# Minibinder variants against a DUF1330 protein

The target is a DUF1330 domain-containing protein from Ktedonobacterales.

Target sequence: MAAYLVFDVEKITDVEMMMEYRRLAAPTLKEYGVKFLVEGGGPYEVIEGERPTQGLVILQFEDTDHFRRWFNSSEYQEARKLRLRSSTAQVILIEGQ

Starting binder sequence: EEPLSEGERRIFDDIVREFRKALGEAKREGVFDSPDRSEKLEALIYKYVFKAERRIAALLPEEEKERAYRLLLRIVRRLKRITEEAVAEHQ

A model of the two together, with the target as the first chain:
Amino acid sequence: MAAYLVFDVEKITDVEMMMEYRRLAAPTLKEYGVKFLVEGGGPYEVIEGERPTQGLVILQFEDTDHFRRWFNSSEYQEARKLRLRSSTAQVILIEGQ
Amino acid sequence: EEPLSEGERRIFDDIVREFRKALGEAKREGVFDSPDRSEKLEALIYKYVFKAERRIAALLPEEEKERAYRLLLRIVRRLKRITEEAVAEHQ
């Protein structure tokens, strides 16, 4: 079953470091064949409720093992250090049907 | 510093103009006096970084990704300076 990773960025404390994170993380996504369902920064509309942050990023994996291979890669983990130092976010893995 | 093409300069100038307008709106809405000012202004900068990135990607091909990144950094630094000046002026 497909797995989906949702990034909901709550706060950004260092925009340049976030940019470097994105520059380093992007090739890891390509290398592991991870698909963007929703890229960050695109338009969105809140239909109901409160939304504390701007937009979401949604990634699609073949399954949870595919997610684990990418997430645990040394290349992504090095990039991730930059994200953790430059922002706070909820990052949620969801299994599809 | 490397010269900007006409298209690159247009993106740069448009993003700066749009950001100044958004920053002015934030000021009028009381953001500059809020306890979470720094967070809100960083988020605003990031919003315009995304806008710039998409426009740059439409102009420059993948082969020029390092040039695209350098242009984006120049934009980010300009937005940060604009924000710092506006905050200083507010006080």

All structures and changes in binding described here are computer predictions, not laboratory measurements.

## Charged side chains on helices 2 and 3

Lysine in place of the binder's Arg77 is predicted to be tolerated. Arg77, on helix 3, forms a salt bridge with target Glu16, whereas lysine keeps the positive charge but only grazes that residue. The bridge seems to contribute little, and the starting design remains the best so far.

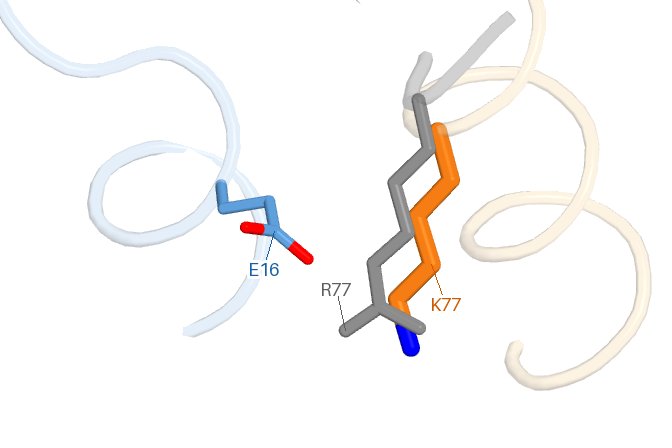
Lysine (orange) in place of binder Arg77 (gray), with target Glu16 in blue. These views use one predicted model apiece and draw its polar contacts as dashes; the text goes by what most predictions agree on, which may be fewer bonds.

Asparagine in place of Glu39, on the binder's helix 2, is expected to leave affinity about the same. The neutral amide still rests against target Lys11 but cannot make the salt bridge that glutamate does. This charge pair also looks dispensable, and the edit is not kept.

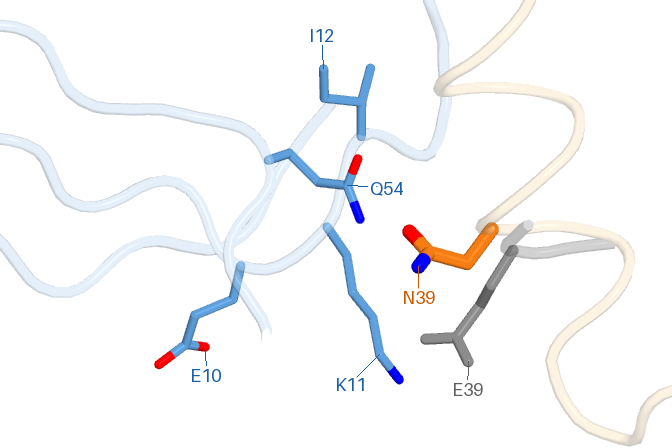
Asparagine in place of binder Glu39, with target Glu10, Lys11, Ile12 and Gln54.

With threonine in place of Glu53, the binder is predicted to bind about as well as before. Glu53 reaches from helix 2 to pair with target Arg22, while the short threonine finds no lasting partner. Losing that salt bridge apparently costs little. The starting design stays.

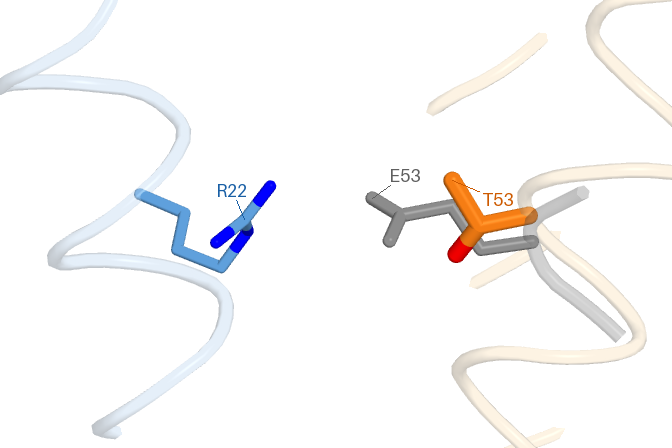
Threonine in place of binder Glu53, with target Arg22.

A variant with leucine in place of Glu42 and glutamine in place of Arg54 is a better predicted binder. Both edits lie on helix 2. Glu42 only skims the target from Ile12 to Val15, whereas leucine settles against target Thr13 and Val15. Position 54 stays marginal, its faint contact moving from target Gly42 to Gly41.

Covering a valine with a nonpolar side chain instead of a charged one is a plausible source of the gain, but neither edit is tested alone. Some contacts lapse, including the salt bridge from binder Glu66 to target Arg23. Both edits are carried forward.

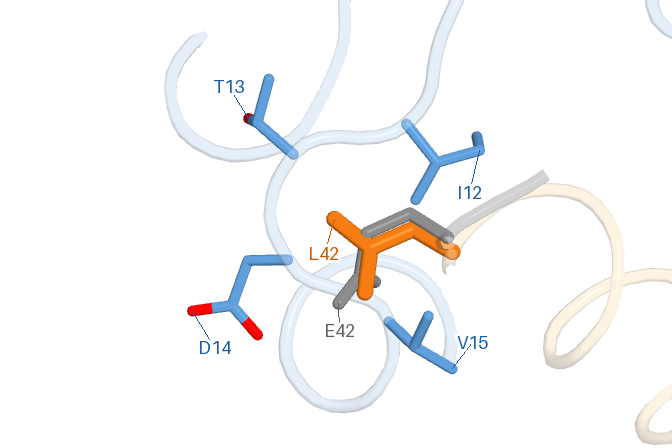
Leucine in place of binder Glu42, with target Ile12, Thr13, Asp14 and Val15.

Glutamate in place of Lys65, on the binder's helix 3, is expected to enhance affinity. Neither side chain holds a steady contact with the target, so direct contacts do not explain the result. Elsewhere, binder Glu39 regains its salt bridge with target Lys11, and binder Leu73 meets target Glu16 again. The charge reversal may suit the positive target Arg23, which this helix faces. The variant becomes the best design so far.

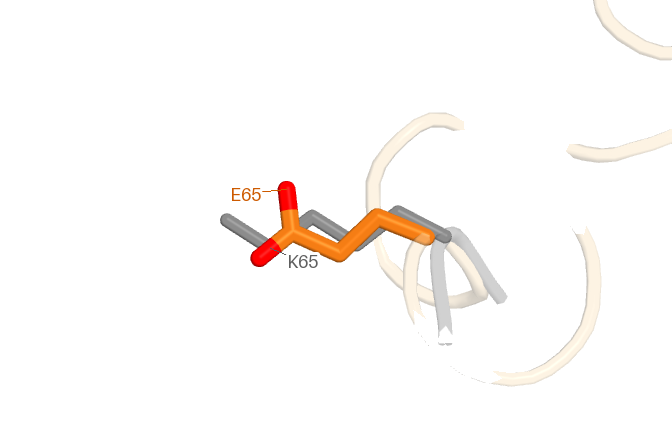
Glutamate in place of binder Lys65, with no target residue near enough to be drawn.

## The surface around target Met18 and Met19

Glutamine in place of the binder's Tyr46 is predicted to destabilize the complex. The tyrosine, on helix 2, lies against target Ile12 and Met18, and glutamine keeps only the Ile12 contact. The salt bridge from binder Glu39 to target Lys11 also goes. A broad aromatic ring probably covers this hydrophobic patch better than a slim polar side chain, and Tyr46 stays.

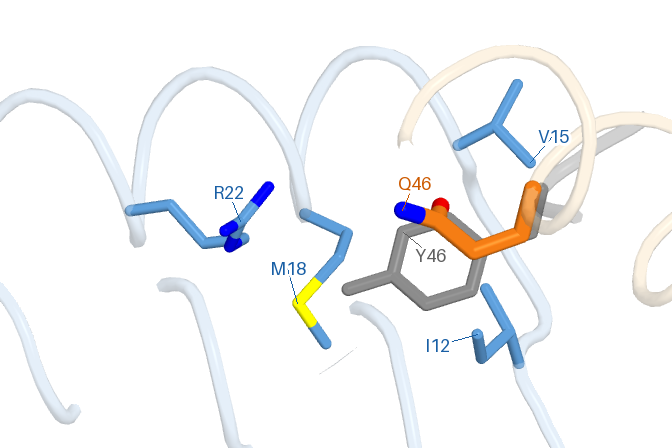
Glutamine in place of binder Tyr46, with target Ile12, Val15, Met18 and Arg22.

Aspartate in place of Glu66, together with tryptophan in place of Tyr69, gives a far poorer predicted binder. Both sit on helix 3, and neither acid at position 66 engages the target steadily. Tyr69 leans on target Met19 and Arg23 and hydrogen-bonds to target Glu20, including its backbone. Tryptophan touches all three but makes no such bonds, and binder Leu73 and Val76 come away from Met19. Lost hydrogen bonds and disturbed packing may both matter, although the effects of the two edits cannot be separated. Neither is kept.

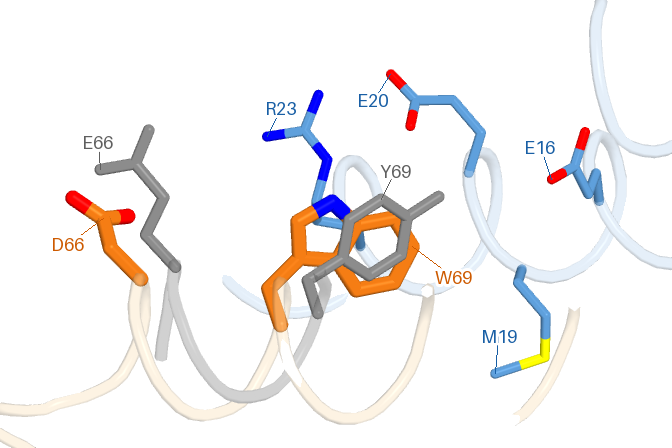
Tryptophan in place of binder Tyr69 and aspartate in place of Glu66, with target Glu16, Met19, Glu20 and Arg23.

Isoleucine in place of Leu72, also on the binder's helix 3, is expected to reduce affinity. Both isomers touch target Met19, but the surroundings shift. Binder Tyr46 gains contacts, while binder Leu73 loses Met19, Phe50 loses target Arg22, and Tyr69 loses its hydrogen bond to the backbone of target Glu20. Isoleucine branches closer to the main chain, which may fit this spot less well. Leucine is retained.

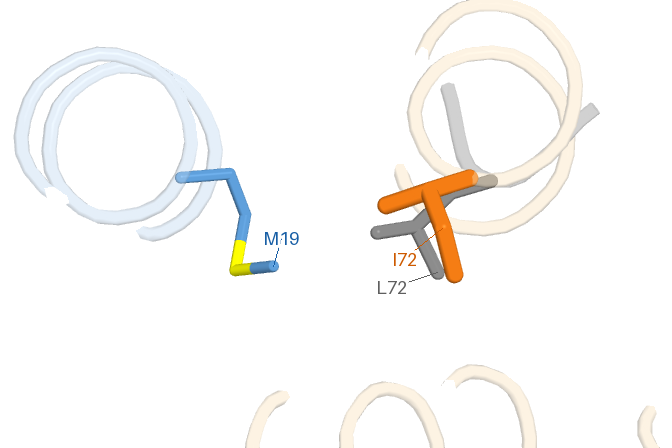
Isoleucine in place of binder Leu72, with target Met19.

Phenylalanine in place of the same Leu72 is predicted to be severely damaging. The ring still reaches target Met19, but binder Tyr69 loses both its Met19 contact and its bond to the backbone of target Glu20. New contacts from binder Ala43 and Tyr46 do not compensate. With the isoleucine result, this suggests that position 72 depends on leucine's shape as well as its hydrophobicity. The edit is dropped.

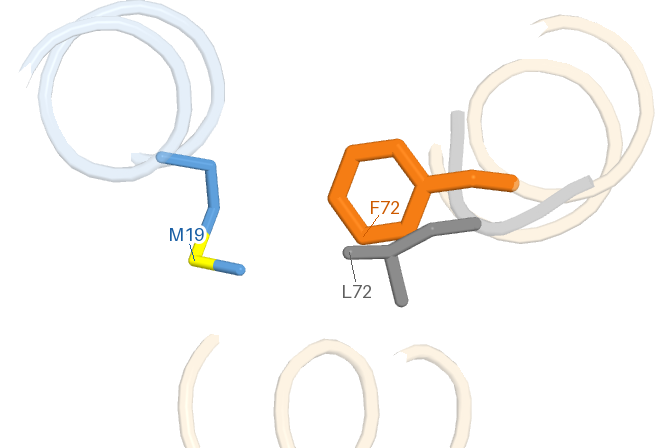
Phenylalanine in place of binder Leu72, with target Met19.

## Target Arg22, Arg23 and the glycine loop

The variant with tryptophan in place of Glu53 and arginine in place of Tyr69 is predicted to bind far worse. Tryptophan trades the salt bridge with target Arg22 for packing against that residue and target Met19. Arginine pairs with target Glu20, but it gives up tyrosine's Met19 contact and brings a positive charge close to target Arg23. Binder Leu73 and Val76 also lose Met19. Charge repulsion and disrupted packing are likely contributors, though neither edit can be blamed alone. Both are set aside.

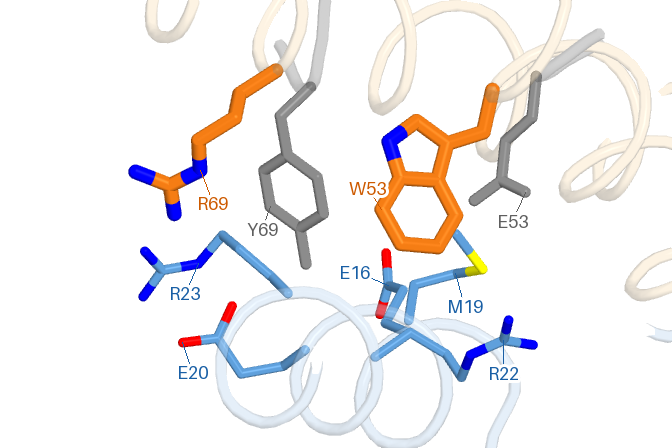
Arginine in place of binder Tyr69 and tryptophan in place of Glu53, with target Glu16, Met19, Glu20, Arg22 and Arg23.

Tyrosine in place of Phe50, on the binder's helix 2, is predicted to be tolerated. Either ring lies against target Arg22 and the target loop residues Gly40 and Gly41. The added hydroxyl appears to offer nothing, and the best design so far is unchanged.

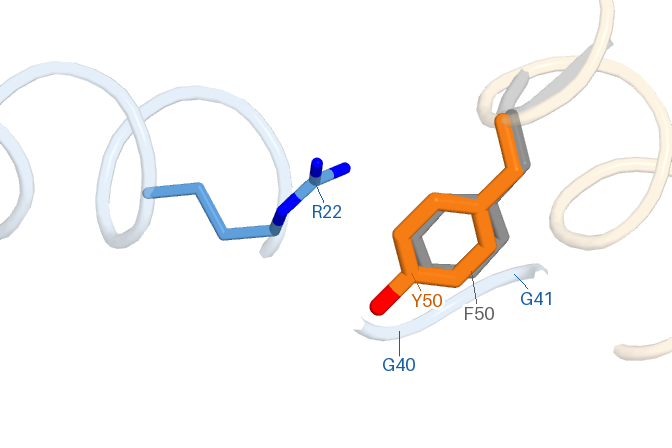
Tyrosine in place of binder Phe50, with target Arg22, Gly40 and Gly41.

Leucine in place of Phe50 is predicted to be advantageous. It keeps the contacts with target Arg22 and Gly41, releases Gly40 and picks up Met19. Along the same helix, binder Tyr46 now reaches target Met19 and Gln54, and binder Val49 reaches target Val15. The smaller side chain may let helix 2 seat more closely, outweighing the contacts with Met19 that binder Leu73 and Val76 lose. Leu50 joins the best design so far.

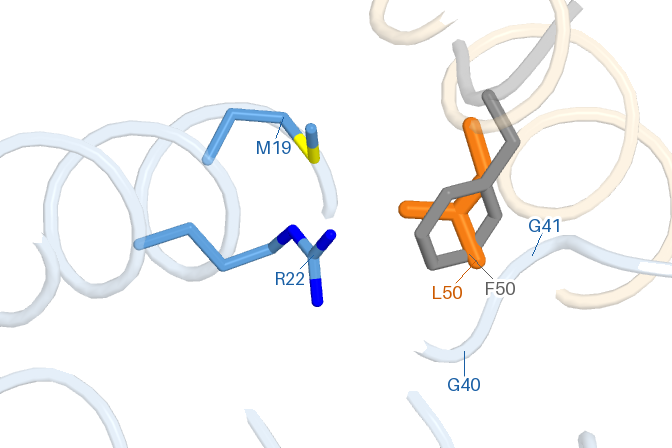
Leucine in place of binder Phe50, with target Met19, Arg22, Gly40 and Gly41.

## Along the target helix from Val15 to Arg23

Methionine in place of Leu73, combined with lysine in place of Arg77, leaves the binder's predicted affinity about the same. Both original residues contact target Glu16. Methionine turns to target Met19 instead, lysine has no steady partner, and binder Tyr69 loses Met19. As with the lysine edit alone, the hold on Glu16 seems to matter little. The pair is not carried forward.

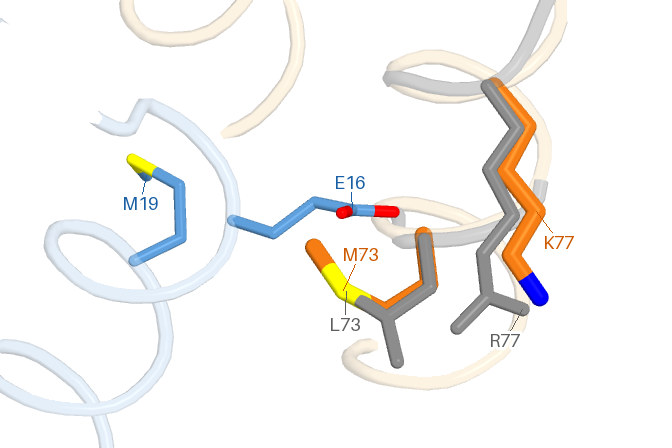
Methionine in place of binder Leu73 and lysine in place of Arg77, with target Glu16 and Met19.

Leucine in place of the binder's Val49 and aspartate in place of its Glu53 are together predicted to destabilize the complex. Valine touches target Val15 and Met19, while the larger leucine touches only Met19. Aspartate preserves the salt bridge with target Arg22 but lacks glutamate's Met19 contact, which binder Leu50 loses as well. Since the charge pair survives, poorer packing is a likely cause, from either edit or both. Neither is adopted.

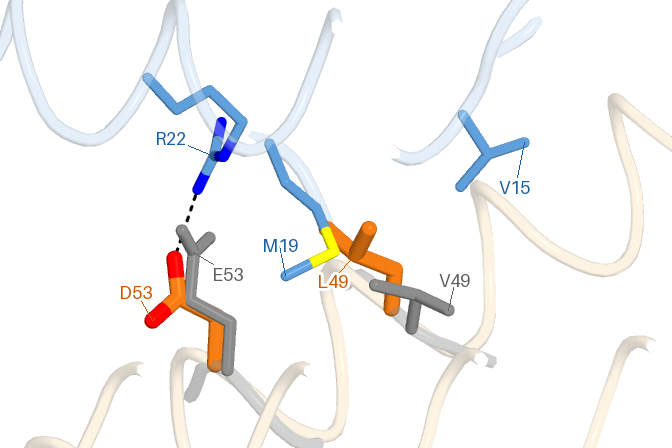
Leucine in place of binder Val49 and aspartate in place of Glu53, with target Val15, Met19 and Arg22.

A variant with histidine in place of Gln54 and tryptophan in place of Tyr69 is predicted to bind about as well as the best design so far. In that design, binder Gln54 hydrogen-bonds to the backbone of target Gly40 and touches Gly41, whereas histidine makes no lasting contact. Tryptophan preserves tyrosine's packing against target Met19, Glu20 and Arg23, without the backbone hydrogen bond. Tryptophan can therefore be accommodated here, and the earlier large loss may reflect its pairing with Asp66 or the Phe50 background. These edits are not kept.

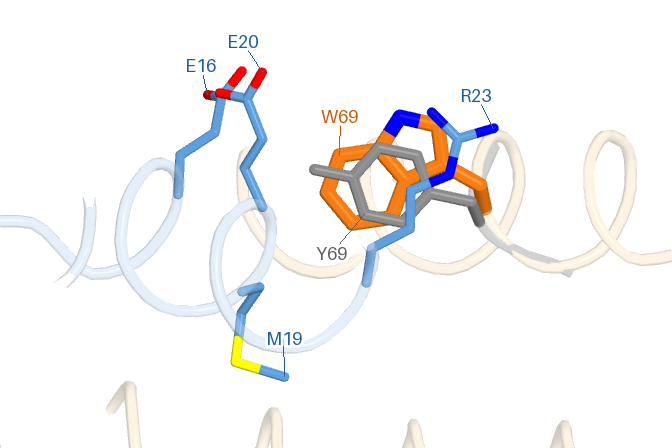
Tryptophan in place of binder Tyr69, with target Glu16, Met19, Glu20 and Arg23.

Tyrosine in place of Ile45, on helix 2, makes a poorer predicted binder. Both side chains touch target Val15, but with tyrosine present, binder Val76 loses Val15 and binder Tyr69 loses its packing against target Met19 and Glu20. The bulky ring may shift how helix 3 meets the target. Ile45 stays.

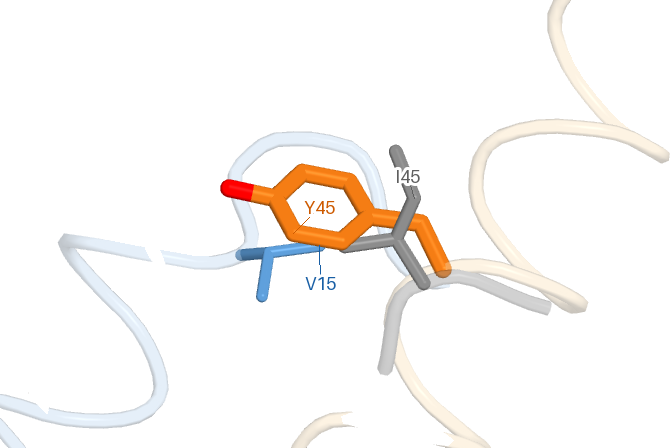
Tyrosine in place of binder Ile45, with target Val15.

Alanine in place of Val76, on the binder's helix 3, is predicted to be tolerated. Valine touches target Val15, and alanine touches target Met19 instead. Other contacts are exchanged too, with binder Leu73 gaining Met19 as binder Tyr46 loses it. The interface seems able to adjust around a smaller residue here, but without a gain the edit is not retained.

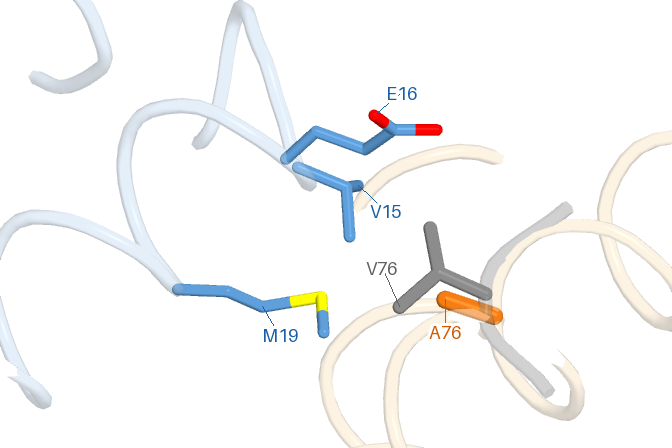
Alanine in place of binder Val76, with target Val15, Glu16 and Met19.

## The whole interface

The best design overall carries leucine in place of Glu42, leucine in place of Phe50, glutamine in place of Arg54 and glutamate in place of Lys65. It is predicted to bind far better than the starting design, and its interface is modelled with confidence. In this complex, binder Glu65 does form a salt bridge with target Arg23, and binder Glu62 forms another with target Lys30.

Final binder sequence: EEPLSEGERRIFDDIVREFRKALGEAKREGVFDSPDRSEKLLALIYKYVLKAEQRIAALLPEEEEERAYRLLLRIVRRLKRITEEAVAEHQ

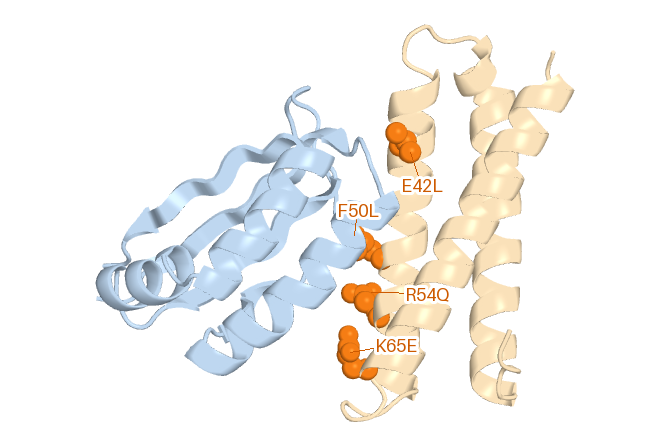
The whole final complex, with the target in pale blue, the binder in pale orange and the side chains that differ from the start as orange spheres.

The predictions favor a closely fitted nonpolar surface over target Val15, Met18 and Met19. On the binder's helix 2, that means aliphatic side chains at Ile45, Val49 and Leu50, probably also at Leu42, and an aromatic ring at Tyr46. On helix 3, they favor leucine at position 72 and an aromatic residue at 69 spanning target Met19, Glu20 and Arg23, with tyrosine the safer choice. Near target Arg23, glutamate is preferred to lysine at binder position 65.

The salt bridges from binder positions 39, 53 and 77 each appear dispensable when removed singly, and position 76 accepts a smaller residue. The predictions disfavor bulky rings at binder positions 45 and 72, branching near the backbone at 72, and glutamine at 46. Less certainly, because the evidence comes from paired edits, they also argue against a positive charge beside target Arg23 and against resizing binder positions 49 and 53 together.